# Shaping a minibinder against a Fis family regulator

The target, a Fis family transcriptional regulator from Caballeronia (possibly one domain of it): MTQHMQDTTAAYMERARVLTSMKRRAVEEIIKSRGGTQMTHVAVQRKAATILGKLAASINVRAGDARQLVKMYERFGEFEMRAELESLFGIADLQLLATETDEAVKAAIQMKRADMNLTGAAITTRLRNQPPRSREIRKNK

The starting design, a 69-residue minibinder: MSLLEEIEREEEDLENFLRGDDVSRRRILEFFGDDILEDYDRAVRSSRRELRRLRRLRRRLERRRRRRR

Structure prediction before any mutation:
């Protein structure tokens, strides 16, 4: 459960890198094509998403999985502590952390190093119990 | 879901990704180029290594389960 599951995360992140590079190259080719500079940003993104689905299938990745992997790589691919994340967390835990700030993610890394038995859900709960700073103010209804 | 079931699911995903990898390489060459192909080959090597690790782990866990605890 421990290091073996985290090694799987690194393999998924390598797959995510390929898919993200494919998407970026597809966007570049769309813009560079005839009439590409006349396309709206929305139109370029729509075409790139269609192309990503086809590209994912060509390398035996389901379109839904491909979108999730690309989102994950866009969130964490350039993160300064990416290697630590991959060594400590499974992919499901990274999905939970993807909505947190960089500071919260760094705190999660520290919590996990201190107690390898903490689940991602337990870590997320502890992050929410931190005193508010300038981030989130509790709103009724 | 037990640890054995999680491992089996991960094995299936890795096996699906690795299936037909020669066809996948040809498609990457057709649409992209050598730098993305290099990244793809790294992802394949990483997935193959992980699959071998998981298969060994599953066999060890199955042996321990049959012995009692």
């Amino acid at each position: 459960m421990t290091q073996h599951m985290q090694d799987t995360t690194a393999a998924y992140m390598e797959r995510a890198r390929v898919l993200t590079s494919m998407k970026r190259r597809a966007v570049e080719e769309i813009i560079k094509s005839r009439g590409g500079t006349q396309m709206t940003h929305v139109a370029v993104q729509r075409k790139a998403a269609t192309i990503l689905g086809k590209l994912a299938a060509s390398i035996n990745v389901r379109a839904g999985d491909a979108r999730q992997l690309v989102k994950m790589y866009e969130r964490f691919g350039e993160f300064e502590m990416r290697a630590e994340l991959e060594s400590l967390f499974g992919i499901a835990d990274l999905q939970l952390l993807a909505t947190e700030t960089d500071e919260a993610v760094k705190a999660a890394i520290q919590m996990k190093r201190a107690d390898m038995n903490l689940t991602g859900a337990a870590i997320t709960t502890r992050l929410r119990n931190q005193p508010p700073r300038s981030r989130e103010i509790r709103k009724n209804k | 879901m037990s640890l054995l079931e999680e491992i089996e699911r991960e094995e299936e995903d890795l096996e699906n990704f690795l299936r037909g990898d020669d066809v996948s390489r040809r498609r990457i060459l057709e649409f992209f180029g050598d730098d993305i192909l290099e990244d793809y080959d790294r992802a394949v090597r990483s997935s193959r290594r992980e699959l071998r690790r998981l298969r060994r782990l599953r066999r060890r866990l199955e042996r321990r389960r049959r012995r009692r605890r």

The site is mostly helical. It runs along the target from H4 to R25 and includes a second patch from L55 to D65. The binder's helix 1 meets target Y12 and R15, helix 2 covers target M22 and I59, and helix 3 follows the target from R25 back to H4.

All structures and changes in binding here come from computation, not measurement. Each round makes substitutions in the current lead, initially the starting design, and is compared with it.

## Helices 1 and 3 along the target

Round 1 combines E10N and F17H in helix 1 with R53K in helix 3. The predicted interaction loses strength against the current lead. N10 trades a hydrogen bond to target Y12 for packing on target T8. H17 still touches target R15 and reaches Y12, but leaves the hydrophobic V61. K53 keeps the salt bridge to target D7 while losing arginine's hydrogen bonds to target H4. Any of these losses could matter.

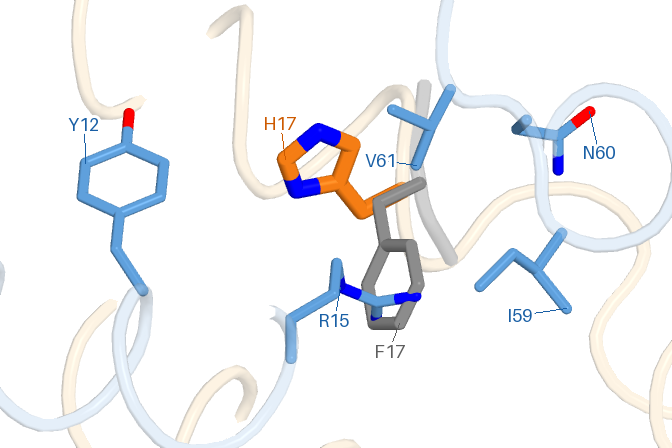
F17H near target Y12, R15 and V61, with the old side chain gray, the new one orange and target residues blue. Here and below, any dashes link polar atoms that lie close in one sampled model; a bond that most other predictions lack is treated as absent in the text.

With R42K and L57A, both in helix 3, affinity in round 2 will probably stay put. Lysine preserves arginine's charge and its salt bridge to target E14. Alanine is too short to reach target H4, so leucine's packing there seems dispensable. The lead is unchanged.

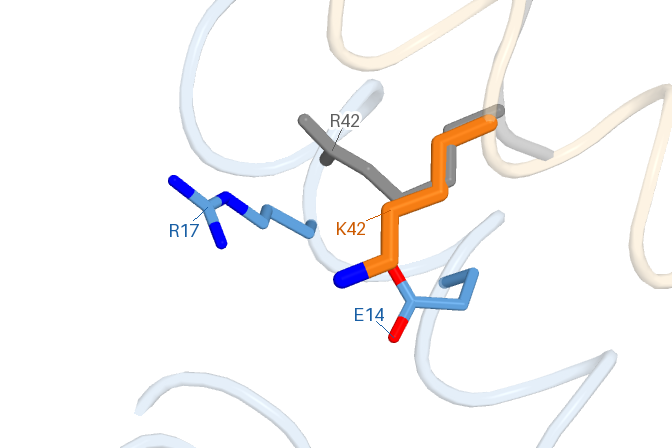
R42K beside target E14 and R17.

Bearing F17G and L57Y, the round 3 binder is predicted to bind far less strongly. No reliable pose emerges, so the new contacts are unknown. Glycine removes the ring that lay against target R15 and V61 and tends to destabilize helices, while tyrosine adds bulk near target H4. Either could be responsible, and both are dropped.

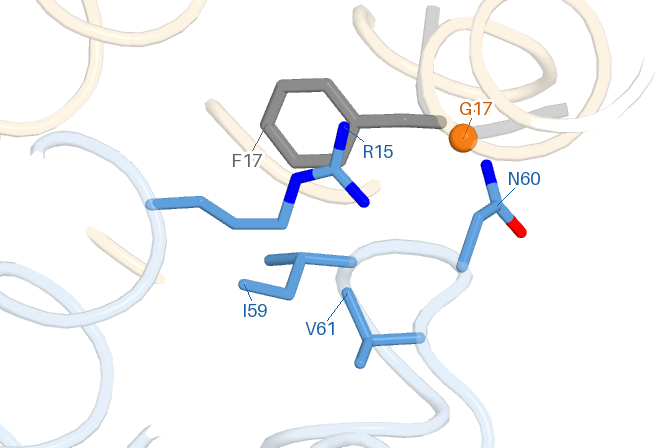
F17G laid onto the earlier design's pose, near target R15 and V61.

In round 4, E10N and L14H in helix 1 probably improve binding. N10 hydrogen-bonds to target Y12, as glutamate did. Where leucine only grazed target R15, H14 hydrogen-bonds to it and packs against Y12, and binder S47 also gains a bond to R15. A ring that can both pack and hydrogen-bond plausibly suits this spot, though it is not tested alone. This variant becomes the current lead.

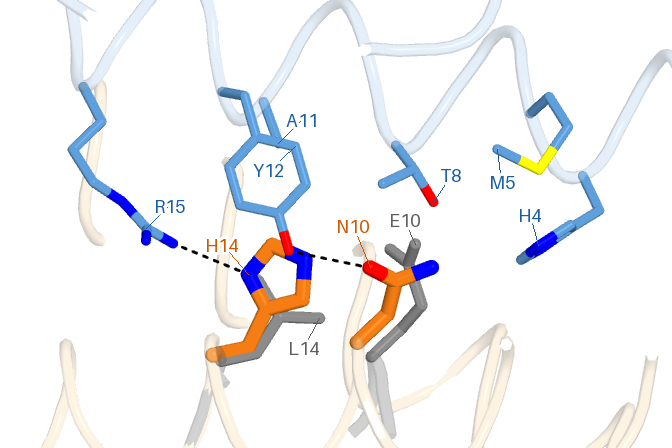
L14H and E10N near target T8, Y12 and R15.

Once round 5 puts N10L and D39S in the sequence, predicted affinity is about the same. L10 exchanges the hydrogen bond to target Y12 for packing against M5, T8 and Y12. In helix 3, S39 gives up aspartate's salt bridge to target R17. Either the changes offset each other or neither matters much, and the lead stays.

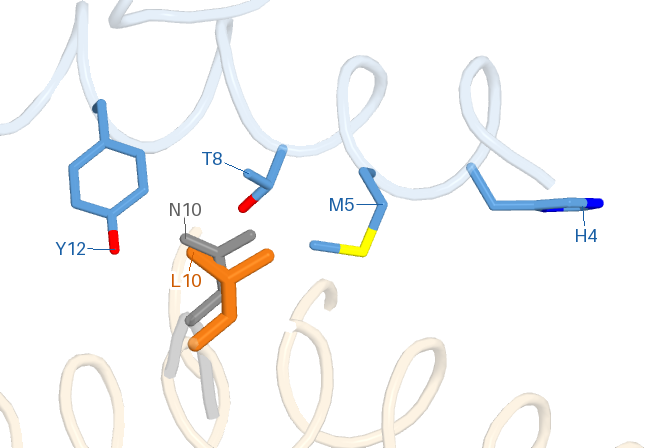
N10L beside target M5, T8 and Y12.

If N10S, D13Q and H14E are engineered into helix 1 in round 6, the target is expected to find the binder a looser partner. E14 forms a salt bridge with target R15, but the binder's packing on target Y12 disappears at positions 13 and 14, as do the hydrogen bonds from positions 10 and 47. A new charge pair apparently cannot repay those losses, and the variant is set aside.

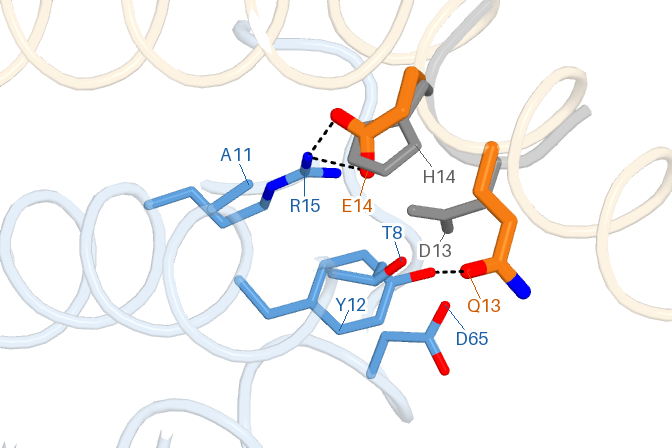
H14E and D13Q near target Y12, R15 and D65.

## The middle and far end of helix 3

Round 7 brings Y40F and L54S, and the modelled interaction is weaker than the lead's. Lacking the hydroxyl, F40 still packs on target V18 but no longer on I59, and binder S24 loses its bond to the backbone of target S58. Leucine 54 hardly reached target T8, so serine's cost, if any, may lie in its poorer helix formation. Neither is kept.

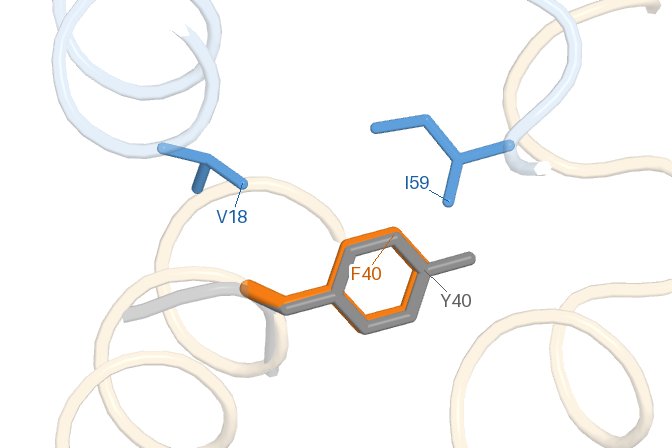
Y40F beside target V18 and I59.

With G20L in the first loop and S47I and R53L in helix 3, affinity in round 8 will probably fall sharply. The variant has no dependable pose and is discarded. Hydrophobic side chains cannot reproduce S47's hydrogen bond to target R15 or R53's polar links to target H4 and D7. G20 had no steady contact, but the loop may need its flexibility.

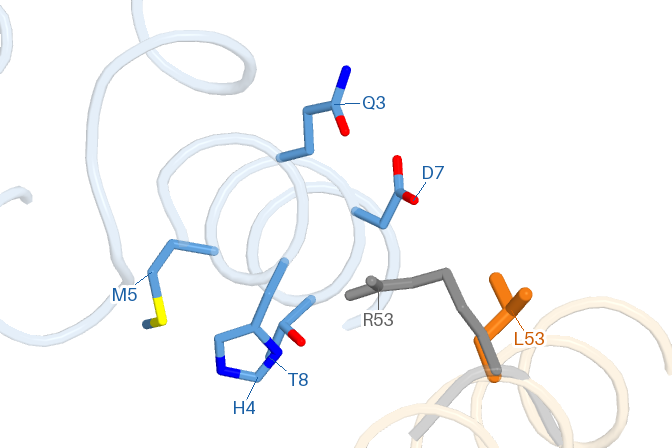
R53L laid onto the earlier design's pose, near target H4 and D7.

Carrying L3V and A43S, the round 9 binder has essentially unchanged predicted strength. At the start of helix 1, the shorter valine largely withdraws from target M1. S43 keeps alanine's packing on target E14 and adds a hydrogen bond to the backbone of target R15. That bond brings no evident net gain, and the lead stands.

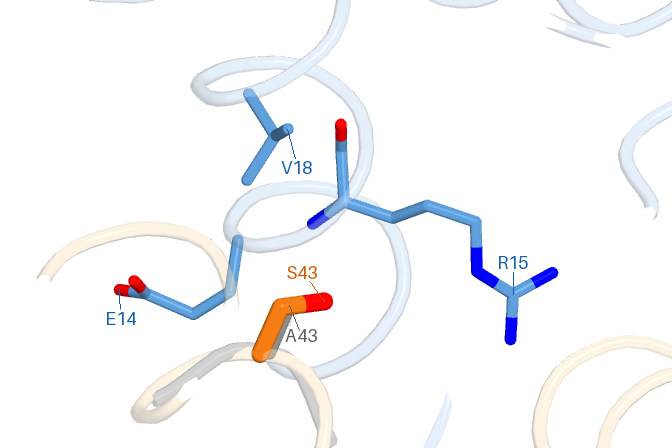
A43S near target E14, R15 and V18.

## Around the target's charged residues

In round 10, D13F, E50H and L54I probably impair binding severely. F13 packs widely, on target T8, Y12, R15 and I91, but binder N10 and H14 lose their contacts with Y12, and H14 its bond to R15. H50 shifts its hydrogen bonding from target T8 to D7, and I54 touches target H4. The bulky ring may displace its neighbors, although the helix 3 changes could share the blame. None is retained.

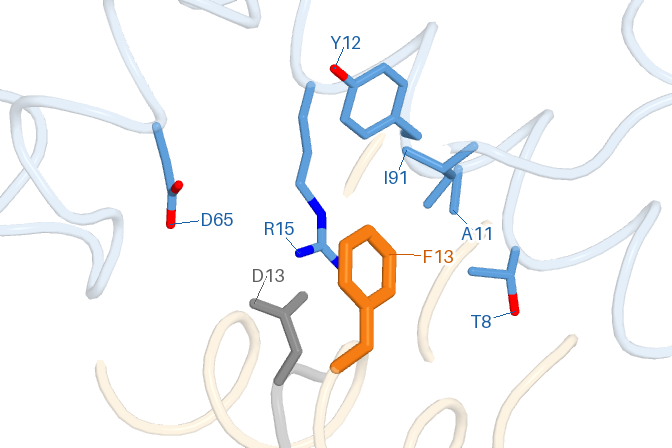
D13F among target T8, Y12, R15 and I91.

Once R42H and L57V are in place in round 11, computed affinity is much as before. H42 packs on target E14 without the salt bridge, and it ends arginine's like-charge approach to target R17, so the effects may cancel. V57 only brushes target H4, again suggesting that contact is optional. The lead holds.

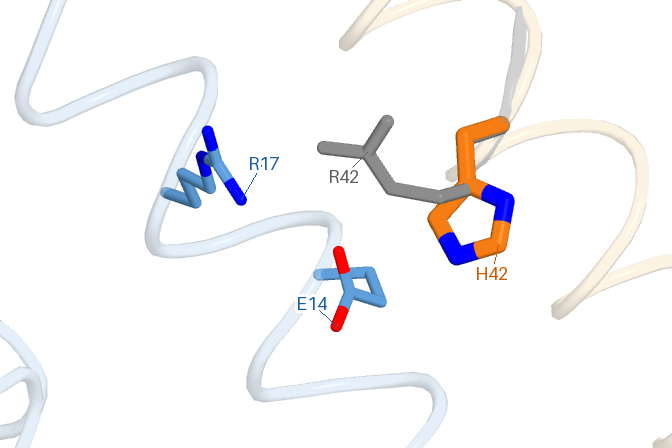
R42H beside target E14 and R17.

Given I7N and D13K in helix 1, the target should find the round 12 binder a similar partner, by prediction. Position 7 makes no steady contact either way. Aspartate 13 sat near the like-charged target D65, and lysine turns that into a salt bridge, still packing on target Y12 but losing the hydrogen bond to it. The trade appears even and is not adopted.

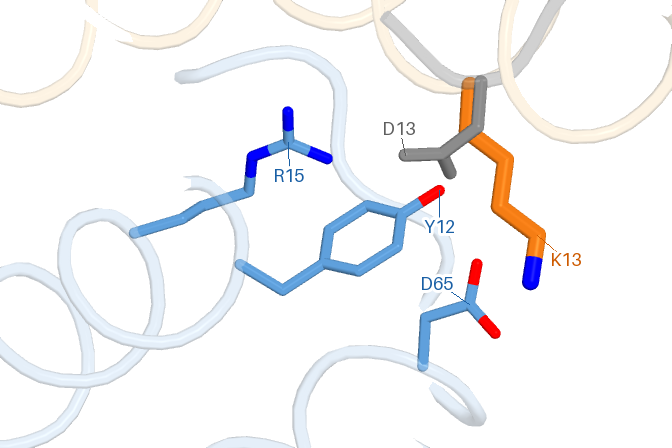
D13K near target Y12, R15 and D65.

Round 13 combines N10L, S47N and E50S, and the predicted interaction gains strength over the lead. L10 packs on target Y12 in place of a hydrogen bond. The longer N47 keeps serine's bond to target R15, adds one to the backbone of target A11, and packs on both. S50 still hydrogen-bonds to target T8 but removes a negative charge beside target D7.

Binder H14 and S24 lose their hydrogen bonds, yet this becomes the current lead. Since N10L brought no net gain in round 5, the helix 3 pair is the likelier source, though neither is isolated.

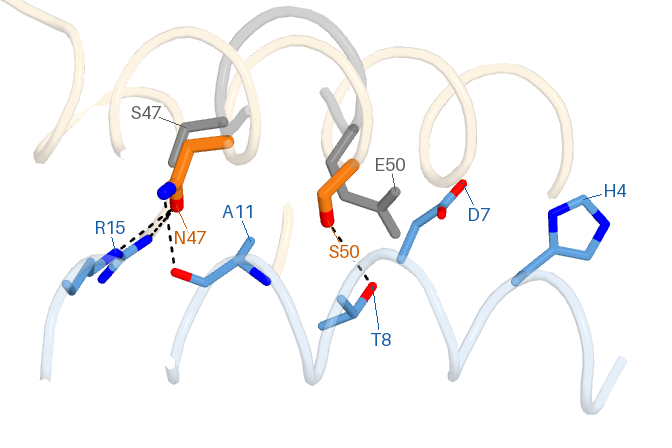
E50S and S47N near target D7, T8, A11 and R15.

## From helix 1 across helix 2 to helix 3

With D13S, R19F and F32M, affinity in round 14 will probably hold steady. S13 hydrogen-bonds to target Y12 and R15, replacing aspartate's salt bridge to R15. Loop position 19 bonds to target N60 through its backbone, which phenylalanine preserves. In helix 2, M32 covers target M22, R25 and L55 as the ring did, suggesting that another large hydrophobic residue can serve. The lead remains.

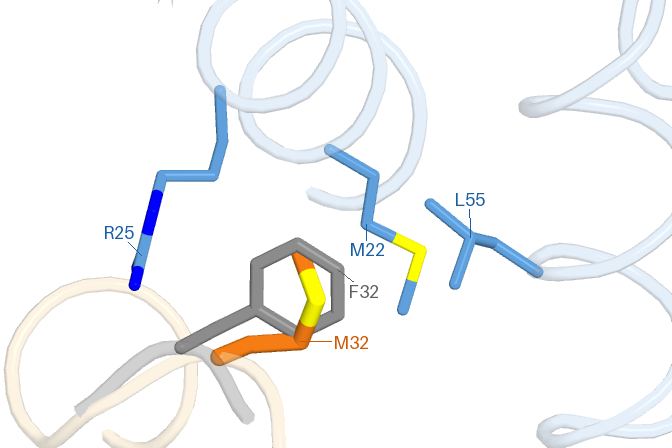
F32M against target M22, R25 and L55.

Bearing F17E, D39L and R49Y, the round 15 binder is expected to bind much less strongly. Its pose is too uncertain to read, and it is dropped. Glutamate puts a charge where phenylalanine packed on target R15 and V61. L39 cannot pair with target R17, and Y49 replaces an arginine lying against target D7. Since D39S was tolerated, losing the salt bridge alone is an unlikely explanation.

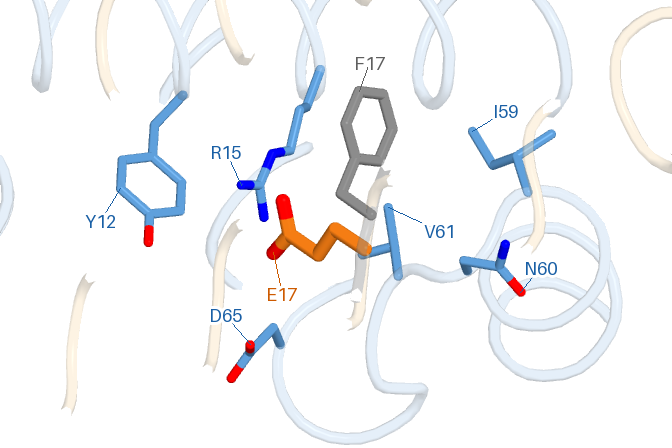
F17E laid onto the earlier design's pose, near target R15, V61 and D65.

In round 16, R27N, I36E and R49H probably make little difference to binding. N27 in helix 2 retains arginine's contacts with target S58, and H49 adds a hydrogen bond to target D7. E36 abandons packing on target S21, M22 and R25 for a salt bridge to R25, while binder D35 loses its own. The contacts do not explain why the lost packing is tolerated. The lead is unchanged.

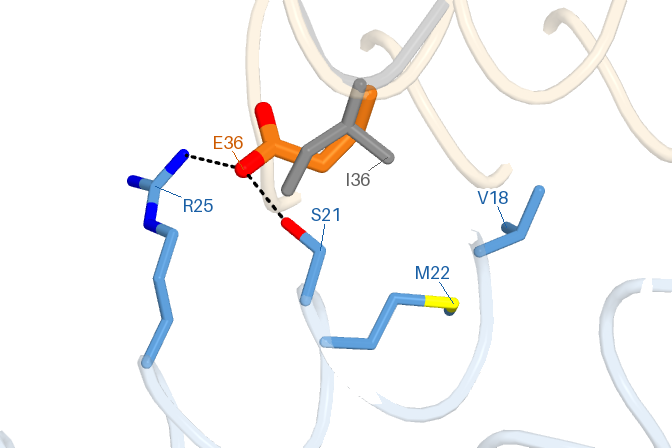
I36E near target S21, M22 and R25.

## Helix 3 opposite target E14 and R17

Once round 17 introduces D39Q and R42A, predicted affinity is about level. Q39 packs on target R17 and hydrogen-bonds to target S21, while A42 scarcely reaches target E14. The salt bridges from both positions vanish, perhaps cheaply because water competes well for such charges. Neither substitution is carried forward.

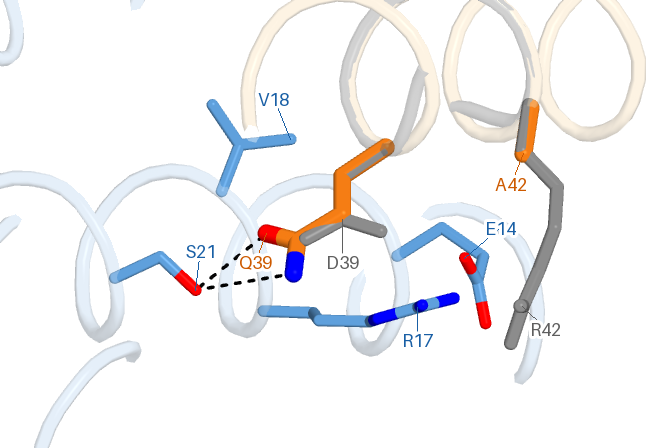
D39Q and R42A near target E14, R17 and S21.

If D39A and S46I are built in for round 18, the target is predicted to find an equivalent partner. A39 loses the salt bridge to target R17. I46 extends serine's contact with target E14 to A10 and A11, but the added packing yields no clear net benefit, and the lead stays.

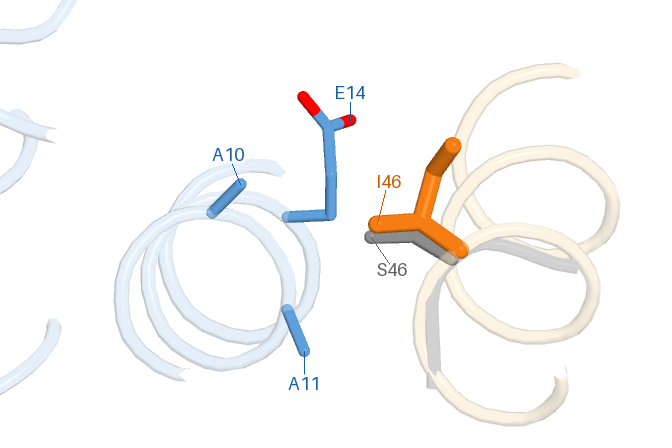
S46I against target A10, A11 and E14.

## What this target wants

The best design is the round 13 variant, which differs from the start by E10L, L14H, S47N and E50S. It has a confidently modelled interface and is predicted to bind far better than the starting design.

Its sequence: MSLLEEIERLEEDHENFLRGDDVSRRRILEFFGDDILEDYDRAVRSNRRSLRRLRRLRRRLERRRRRRR

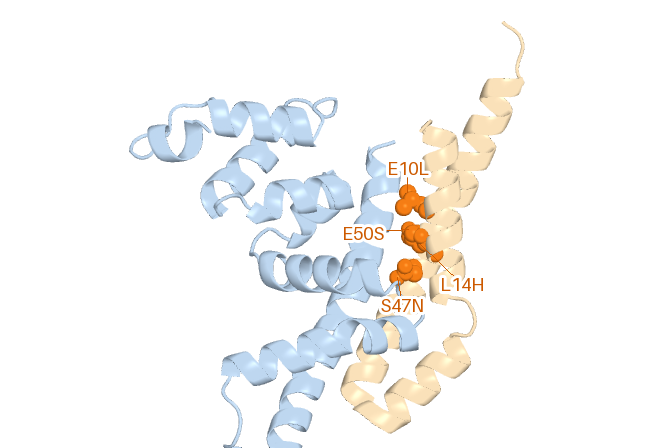
The final complex, with the target pale blue, the binder pale orange and side chains that differ from the start as orange spheres.

The predictions favor a binder that encloses target Y12 and R15. That means leucine or asparagine at position 10, histidine at 14, phenylalanine at 17, and a hydrogen-bonding side chain at 47, with asparagine in the best design. Near target D7 and T8, they favor a small neutral hydrogen-bonder at 50 and arginine at 53. Over target M22, L55 and I59, they support a large hydrophobic residue at 32 and tyrosine at 40.

Binder positions 39 and 42 accept several side chains, 57 can shrink, and 13 takes aspartate, serine or lysine. New salt bridges bring no predicted gain in the variants that make them.

The predictions argue against replacing F17 or R53, since every variant that does so fares worse. They also discourage a bulky ring at 13, an acid at 14 and a hydrophobic residue at 47. All of these changes come with companions, so the blame on any one remains an inference.